Substitutions in an antibody Fv against protein ninG

Target, protein ninG: MSKSKLVKKLDQIFSKYIRWYYADANGYVSCYTCGTTKPVKEMQAGHFQSRRHYATRWLSDNCRPQCVKCNMFMQGNIWIYGNKLKAEIGEDKFDKLIQLSNTSVKRSKQDYEDMIKYYKDELNKFM

Starting Fv, with heavy and light chains each numbered sequentially: VH: EVQLVESGGGLVQPGRSLRLSCAASGFTFKDYAIHWARQVPGKGLEWVSGINIAREITEYADSVKGRFAMSRDNAKNSLYLEMNSLRTEDTALYYCAKKGAKESGDFHYGLDVWGQGTTVTVSS VL: DIQMTQSPSSLSASVGDRVTITCRASQSIEKFFSWYQQKPGKAPKLLINSASTLASGVPPWFSGSGSGTDFTLTISSLQPEDFATYYCQQHYLIPWTFGQGTKVEIK

Predicted complex (target, then binder):
């Protein structure tokens, strides 16, 4: 499988993991930035540091559930997202997340396969 | 009062297909993950497949992957297992089982309600 | 796959005895671990969730302990209705796996 196909697969698995991780017992999840509550399948995995930054693209602290309005039509609702995330994870981790997003990372096919396995195993704990 | 009832088992030749059903009652079916397990008489238990409440997570044991297909119909409170290309080693008592405790939010919970099973025999 | 190894595979005991059954996982499974009881001709019954939490309706003479790789089911005073086969199970990684079973028989 090519790297581009592995990246697409990892994106799909990671998105499901983030949405299920934050879901309540009934399979509902609240948008991180506006608070609207919807079934997991109607929510997206919203990135604080953009998906273009491979160093943070599949990092759990960089992602929270977001509704389509906030994530796509309000460009991530970044002011509210940043303030809430900083309060949640603390200033030190928040600053390190931003610093990390500005670094380059090179990953092998095996690195992507390992990440896919990791998040697939974590996702399956919600079965 | 909570109950699962399996049906659809029988005697079939290798290479044939069967469809198992699991009918649920006494609980809100759509809110729980449901699994299939099987047991050869006198032997241990084997997990076969599972599906979560949103149908976004479906998994199969390697021994049945690509041959079995599981589905749920929440409107009918029913779980199905389509078993294709059956082999003699698929011969077992098949149980459906409900994953426990959505109320606690604890995903460490085991399979708290089991049906009595339906027998599948694959023999020439 | 995560292998679950029960010990012993069978035992004989008298009513009132303290019975201990162990289960070892081939790697850490945290507390994604359950115990089941199965009587002949019956479906498995959940006894213990999350390694140590009694399931609803389970008598207080059952207890479970452990985390990680080593788990124990204890029957503090064996009753006539407790003669059965006991299975451990992990649900940490797919495929979920069961131990081979421990048969508890009357002496």
């Amino acid at each position: 499988m090519s790297k581009s196909k592995l990246v697409k697969k990892l994106d799909q698995i990671f998105s499901k993991y983030i949405r299920w991780y934050y879901a309540d017992a009934n399979g509902y999840v609240s948008c991180y930035t506006c608070g609207t509550t919807k079934p997991v399948k109607e929510m997206q995995a919203g990135h604080f540091q953009s998906r273009r930054h491979y160093a943070t693209r599949w990092l759990s602290d960089n992602c929270r559930p977001q509704c389509v309005k906030c994530n796509m039509f309000m460009q991530g609702n970044i002011w509210i997202y940043g303030n809430k995330l900083k309060a949640e994870i603390g200033e030190d981790k928040f600053d390190k997340l931003i610093q990390l997003s500005n670094t380059s990372v090179k990953r092998s096919k095996q690195d992507y396969e390992d990440m896919i396995k990791y998040y697939k195993d974590e996702l399956n704990k919600f079965m | 009062e909570v109950q699962l009832v399996e049906s659809g088992g029988g005697l079939v030749q290798p290479g044939r297909s069967l469809r198992l059903s699991c009918a649920a009652s006494g609980f809100t079916f759509k809110d729980y993950a449901i699994h299939w397990a099987r047991q050869v008489p006198g032997k241990g238990l084997e997990w076969v497949s599972g599906i979560n409440i949103a149908r976004e997570i479906t998994e199969y044991a390697d021994s049945v992957k690509g041959r079995f297909a599981m589905s749920r119909d929440n409107a009918k409170n029913s779980l199905y297992l389509e078993m294709n290309s059956l082999r003699t080693e698929d011969t077992a008592l098949y149980y459906c089982a409900k994953k426990g405790a959505k109320e606690s939010g604890d995903f460490h919970y085991g399979l708290d309600v089991w049906g009595q099973g339906t027998t599948v025999t694959v023999s020439s | 796959d995560i292998q679950m190894t029960q010990s012993p595979s069978s035992l004989s005991a008298s009513v009132g005895d303290r019975v201990t059954i162990t289960c070892r996982a081939s790697q850490s499974i945290e507390k994604f671990f359950s115990w089941y009881q199965q009587k002949p001709g019956k479906a498995p019954k959940l006894l213990i969730n999350s390694a140590s939490t009694l399931a609803s309706g389970v008598p207080p003479w059952f207890s479970g302990s452990g985390s990680g790789t080593d788990f124990t089911l204890t029957i503090s005073s064996l009753q006539p209705e407790d003669f059965a086969t006991y299975y451990c199970q992990q649900h940490y990684l797919i495929p979920w796996t069961f131990g081979q079973g421990t048969k508890v028989e009357i002496k």

All structures and binding effects here were computed, not measured, and the predictions may be mistaken.

Trial 1. Heavy p.Ile53Leu + heavy p.Lys102Tyr left predicted binding about the same. Leucine rested against target Trp20 as isoleucine had. Heavy Lys102 had touched target Ala25 and hydrogen-bonded to target Asn26, whereas tyrosine only grazed the alanine. The contacts did not explain why that loss went unfelt. The starting design remained the current lead.

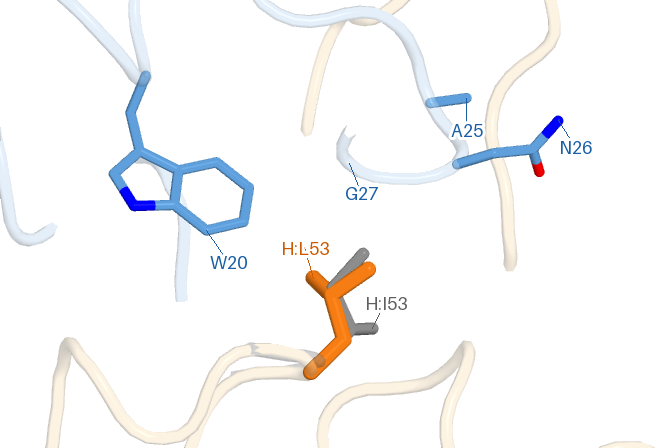
Heavy p.Ile53Leu near target Trp20, Ala25 and Asn26, with the old side chain gray, the new one orange and target residues blue. Dashes in these pictures mark polar contacts in a single prediction; some don't hold up in repeat predictions, and the text doesn't count them.

Trial 2. Light p.Ile94Met + light p.Trp96Asp came out far behind in the prediction. Light Ile94 had packed against target Asn124 and Met127, and light Trp96 had brushed that methionine. The variant could not be placed reliably. A carboxylate beside the greasy methionine was a plausible problem, but neither substitution was tested alone.

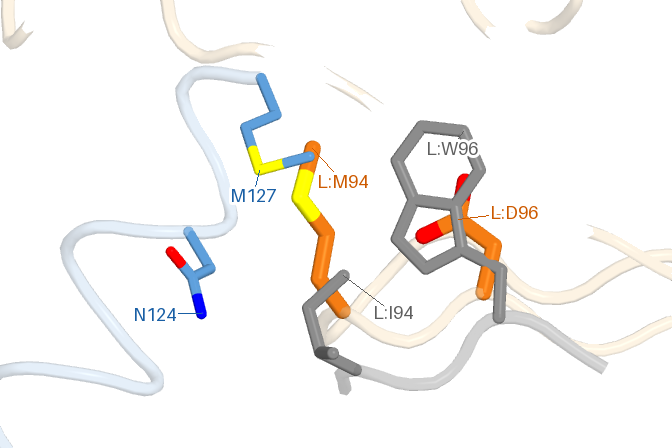
Light p.Ile94Met + light p.Trp96Asp, overlaid on the earlier pose, with target Asn124 and Met127.

Trial 3. With heavy p.Ile53Gln + heavy p.Lys99Arg, predicted binding was stronger. Glutamine preserved the contact with target Trp20. Heavy Lys99 had hydrogen-bonded to the backbone of target Met127; arginine kept that bond and also reached the backbone of target Lys125. Its branched guanidinium can span separate backbone oxygens, which may have helped. Heavy Asp31 also gained contact with target Asn26. Both substitutions entered the current lead.

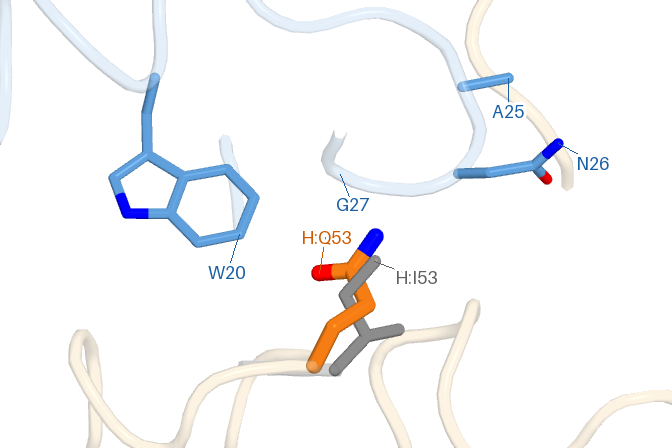
Heavy p.Ile53Gln beside target Trp20, Ala25 and Asn26.

Trial 4. Heavy p.Tyr32Gly + heavy p.Arg99Leu + heavy p.Phe107Leu was predicted to be severely damaging. Leucine could not reproduce heavy Arg99's hydrogen bonds, heavy Leu107 only skimmed target Phe126 where the ring had packed, and heavy Gly32 lost a faint contact with target Asn26. The pose shifted, with heavy Asn52 and Gln53 leaving target Trp20 and heavy Arg55 meeting it. A loosened CDR-H3 grip probably contributed.

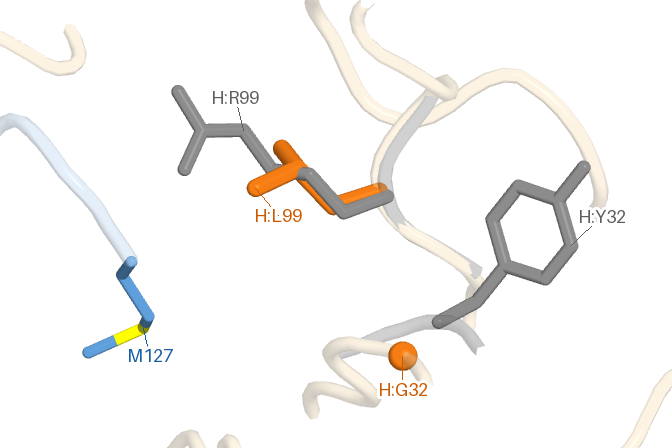
Heavy p.Arg99Leu + heavy p.Tyr32Gly with target Met127, the old binder overlaid on the new pose.

Trial 5. Heavy p.Glu59Met + light p.Leu93Tyr + light p.Trp96His gave a poorer predicted binder. Heavy Glu59 had formed a salt bridge with target Lys120 and a hydrogen bond to target Asn124. Methionine offered only packing, and heavy Lys65 now lay near the target lysine, suggesting uncompensated repulsion. Light Tyr93 stayed against target Asp121, while light His96 exchanged contact with target Met127 for a hydrogen bond to target Asn124.

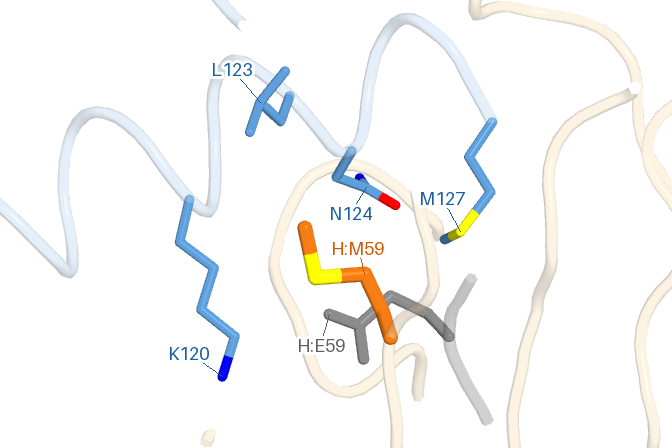
Heavy p.Glu59Met among target Lys120, Leu123, Asn124 and Met127.

Trial 6. For heavy p.Asp31Asn + heavy p.Gly50Ala + light p.Leu93Asp, the predicted effect was strongly negative. The original residues had lain by target Asn26, Met127 and Asp121, respectively. No dependable pose emerged, so explanations are tentative: light Asp93 may have repelled target Asp121, or the added methyl at heavy position 50 may have crowded the interface.

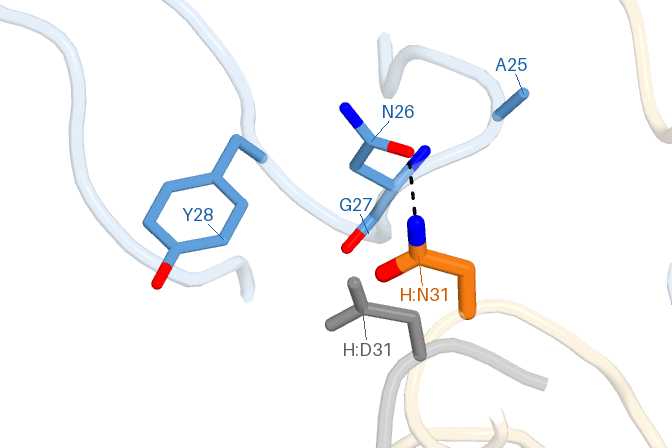
Heavy p.Asp31Asn near target Ala25, Asn26, Gly27 and Tyr28.

Trial 7. Heavy p.Glu56Lys + heavy p.Arg99Lys made predicted binding much weaker. Heavy Glu56 had made a salt bridge with target Arg19 and hydrogen bonds to target Trp20 and Lys16; the variant's placement was too uncertain to compare. Since the starting design had accommodated heavy Lys99, the charge reversal beside these basic target residues was the likelier main cause.

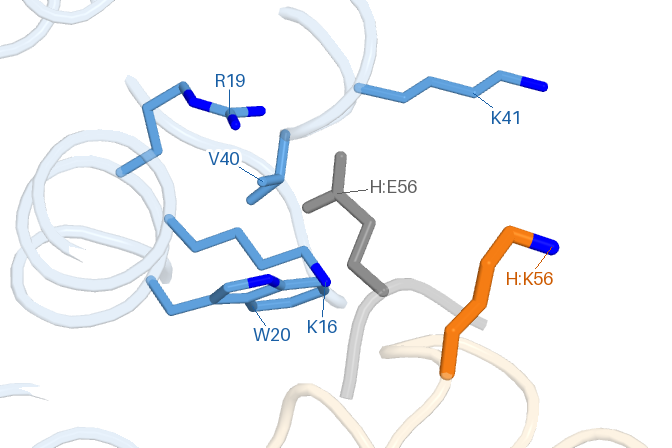
Heavy p.Glu56Lys with target Lys16, Arg19, Trp20 and Lys41.

Trial 8. Heavy p.Asp31Lys + heavy p.Ser104Arg + heavy p.Tyr109Gly came out ahead in the prediction. Heavy Ser104 had made no lasting contact, but the long, cationic arginine reached target Tyr22 and formed a salt bridge with target Asp24. Heavy Lys31 added a hydrogen bond to target Asn26, while heavy position 109 stayed out of contact. Heavy Lys102 also gained bonds to the backbone of target Trp20 and Ala25. Broader engagement of this target loop probably helped, and all three substitutions were carried forward.

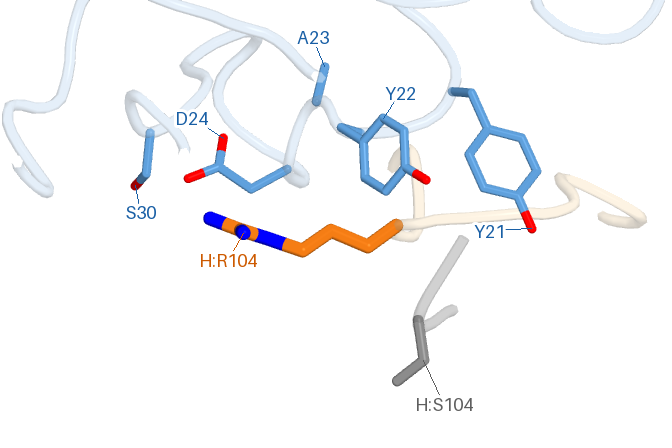
Heavy p.Ser104Arg near target Tyr21, Tyr22 and Asp24, the old binder overlaid on the new pose.

Trial 9. Heavy p.Ala54Gly + heavy p.Arg99Leu produced a far poorer predicted binder. Alanine had packed against target Trp20 and made a backbone hydrogen bond to target Lys41; glycine scarcely reached either. Leucine again removed the bonds to the backbone of target Lys125 and Met127. Together with trial 4, this suggested a need for a hydrogen-bond donor at heavy position 99.

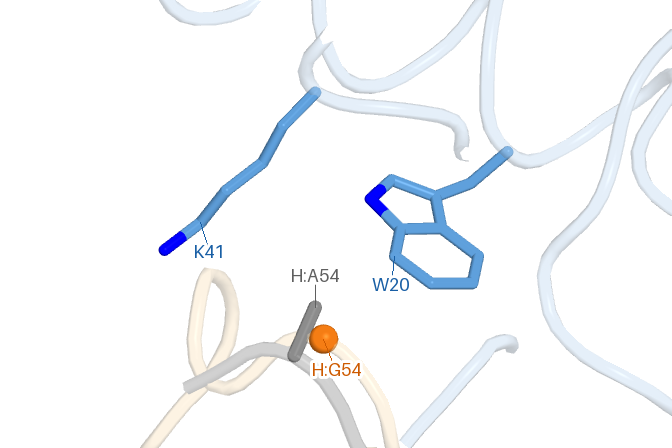
Heavy p.Ala54Gly beside target Trp20 and Lys41.

Trial 10. Heavy p.Glu56Lys + heavy p.Arg104Asp + light p.Leu93Lys fell far behind the current lead in the prediction. No trustworthy pose was obtained. Both heavy substitutions reversed a salt-bridging charge, one facing target Arg19 and the other target Asp24, so repulsion was a reasonable inference. Light Lys93 might have complemented target Asp121, but any such benefit was hidden.

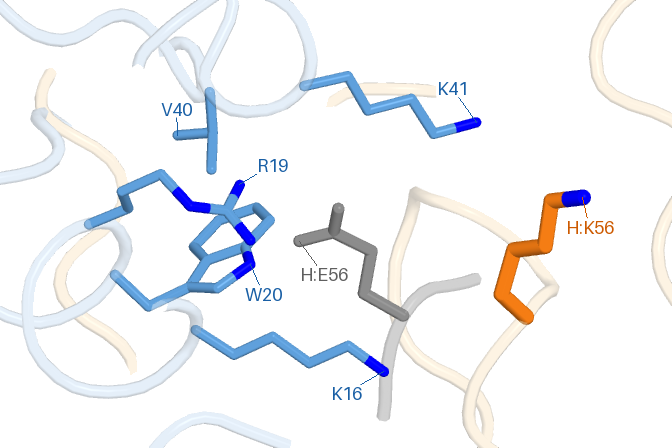
Heavy p.Glu56Lys, overlaid on the earlier pose, with target Lys16, Arg19 and Trp20.

Trial 11. Heavy p.Ile57Leu + heavy p.Arg104Gly + light p.Trp96Ile had a large negative predicted effect. Heavy Leu57 retained packing with target Leu123, Phe126 and Met127, though not Asn124. Glycine gave up the arginine's hold on target Tyr22 and Asp24, and light Ile96 no longer reached target Met127. Heavy Trp47 lost that methionine too, so losses at several sites may have added up.

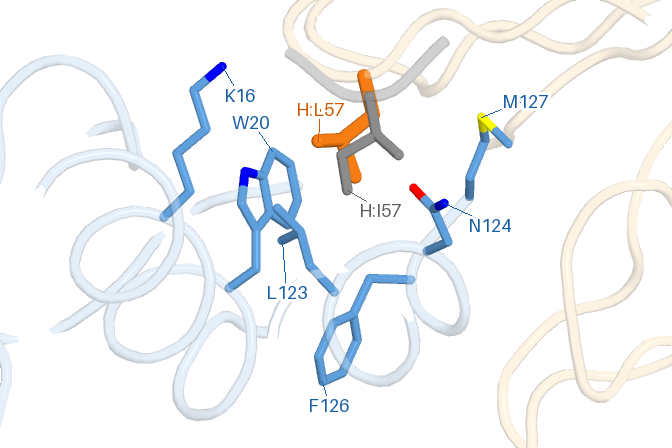
Heavy p.Ile57Leu among target Trp20, Leu123, Phe126 and Met127.

Trial 12. After heavy p.Asn52Thr + light p.Tyr92Ile, predicted binding was far weaker. Light Tyr92 had lain against target Lys125 and made a backbone hydrogen bond to it, while heavy Asn52 had only brushed target Trp20, Phe126 and Met127. Both replacements branch near the backbone and might have distorted their loops, but the model was too uncertain to show this.

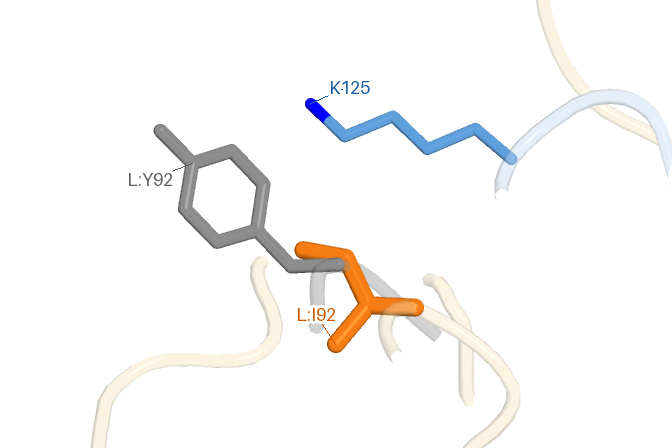
Light p.Tyr92Ile next to target Lys125.

Trial 13. Heavy p.Glu56Lys + heavy p.Arg99Lys, the pair from trial 7, was predicted to be highly damaging in the newer lead as well. Again the Fv could not be positioned with confidence. The contacts acquired in trial 8 apparently could not offset changing both the partner of target Arg19 and the donor to the target's terminal backbone.

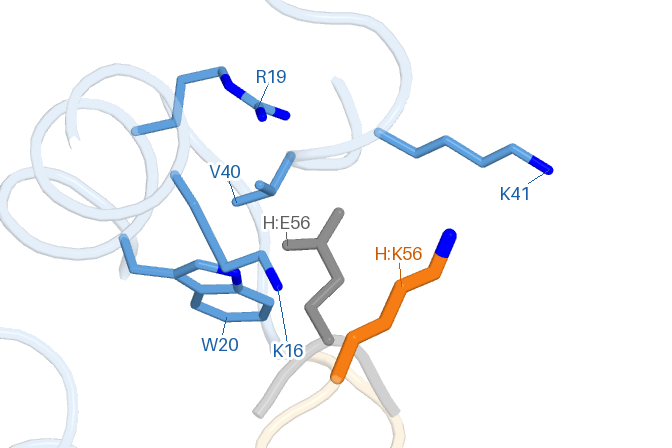
Heavy p.Glu56Lys near target Lys16, Arg19, Trp20, Val40 and Lys41.

Trial 14. Heavy p.Glu59Phe + light p.Tyr92Asn yielded a much poorer predicted binder. Like methionine in trial 5, phenylalanine packed against target Lys120, Leu123 and Met127 but forfeited the salt bridge, with heavy Lys65 again near the target lysine. This suggested that hydrophobic contact could not replace the charge. Light Asn92 left target Lys125 for a backbone hydrogen bond to target Asn124, and heavy Arg99 also lost its bond to target Lys125.

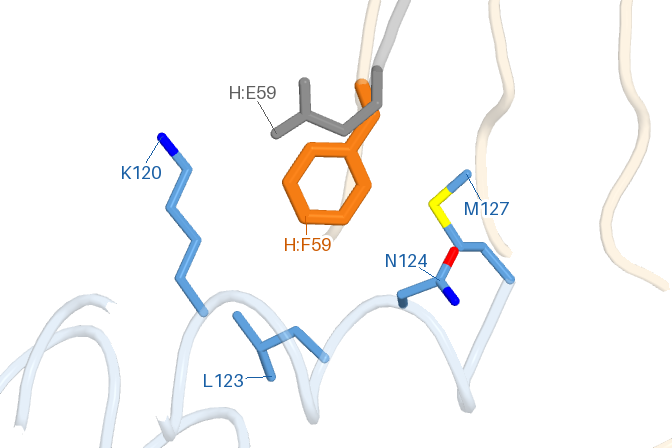
Heavy p.Glu59Phe with target Lys120, Leu123, Asn124 and Met127.

Trial 15. Heavy p.Tyr32His + light p.Leu93His was predicted to be advantageous. Light His93 packed against target Asp121 as leucine had, and a polar ring may suit that acidic neighbour better. Heavy position 32 had no stable target contact before or after. Nearby, heavy Lys31 moved from target Asn26 to Ala25, and heavy Gln53 gained a hydrogen bond to that alanine's backbone, while heavy Ala54 lost its bond to target Lys41. The contacts did not settle which substitution mattered; both joined the current lead.

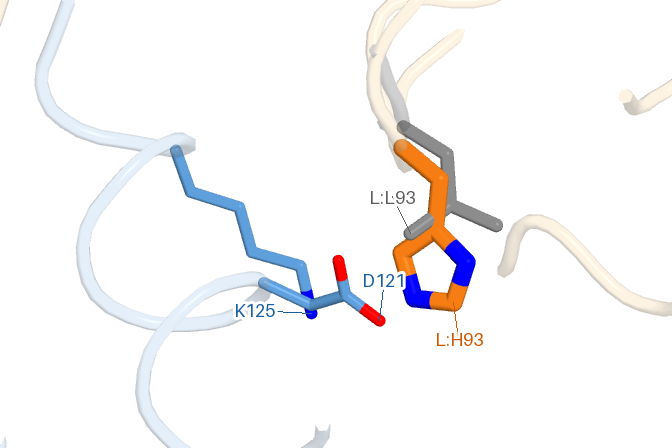
Light p.Leu93His beside target Asp121 and Lys125.

Trial 16. Heavy p.Ala54Met + heavy p.Gly105Phe + heavy p.Phe107Leu finished far behind in the prediction. Methionine extended the packing from target Trp20 to Gly27 and Pro39, and heavy Leu107 still met target Phe126. Heavy Phe105 touched target Tyr21 and Phe126 but lost glycine's backbone hydrogen bond with the tyrosine. Heavy Lys102 also lost its bonds to the backbone of target Trp20 and Tyr21. Added bulk may have disrupted a close polar fit.

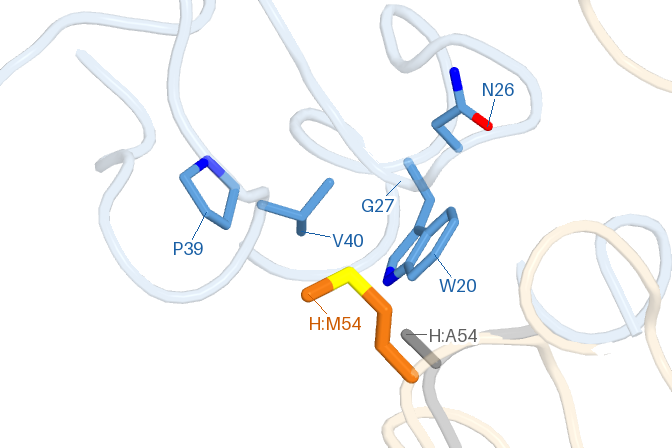
Heavy p.Ala54Met near target Trp20, Gly27 and Pro39.

Trial 17. Heavy p.Ile57Thr + heavy p.Asp106Glu weakened predicted binding greatly. Heavy Ile57 had nestled among target Trp20, Leu123, Phe126 and Met127, whereas heavy Asp106 had only grazed target Tyr21. The variant lacked a reliable pose, but a smaller, polar threonine in that hydrophobic patch seemed the more likely liability.

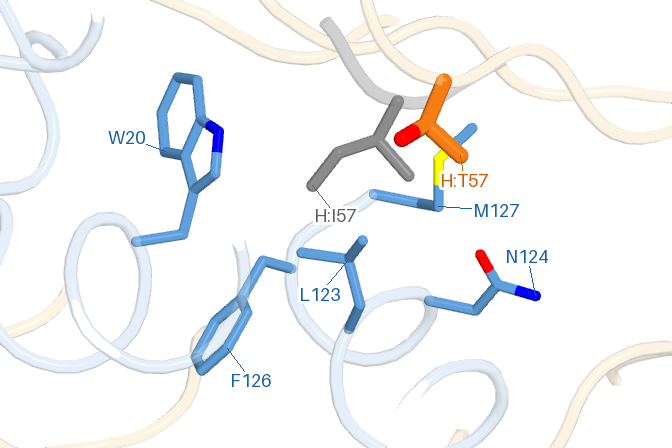
Heavy p.Ile57Thr among target Trp20, Leu123, Phe126 and Met127.

The best design was the lead from trial 15, a far better predicted binder than the start. It carried heavy p.Asp31Lys + p.Tyr32His + p.Ile53Gln + p.Lys99Arg + p.Ser104Arg + p.Tyr109Gly, together with light p.Leu93His.

Final sequence: VH: EVQLVESGGGLVQPGRSLRLSCAASGFTFKKHAIHWARQVPGKGLEWVSGINQAREITEYADSVKGRFAMSRDNAKNSLYLEMNSLRTEDTALYYCAKRGAKERGDFHGGLDVWGQGTTVTVSS VL: DIQMTQSPSSLSASVGDRVTITCRASQSIEKFFSWYQQKPGKAPKLLINSASTLASGVPPWFSGSGSGTDFTLTISSLQPEDFATYYCQQHYHIPWTFGQGTKVEIK

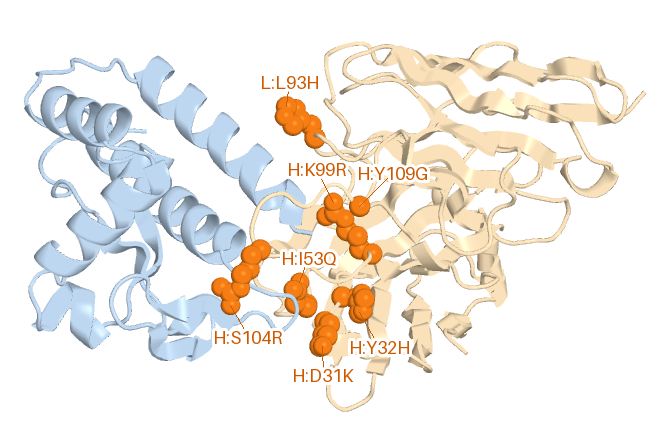
The whole final complex, with the target pale blue, the binder pale orange and side chains that differ from the start as orange spheres.

For this target, the predictions favored nonpolar cover over target Trp20, Leu123, Phe126 and Met127. Heavy Ile57 sat at the centre, supported by heavy Ala54, Trp47 and Phe107 and light Ile94 and Trp96. Light Tyr92 and His93 covered target Lys125 and Asp121, respectively.

Around that patch, they favored acids at heavy positions 56 and 59, facing the target's Lys16/Arg19 region and Lys120. Long basic side chains suited CDR-H3: heavy Arg99 and Lys102 bonded to target backbone, and heavy Arg104 lay against target Tyr22 and Asp24. Of the salt bridges discussed, only heavy Glu59's persisted in the final model.

The predictions argued against reversing those charges, trading heavy Glu59 or Arg99 for hydrophobic residues, making heavy Ile57 polar, or adding bulk at heavy Gly105. Because every trial combined substitutions, each single-position preference remains an inference.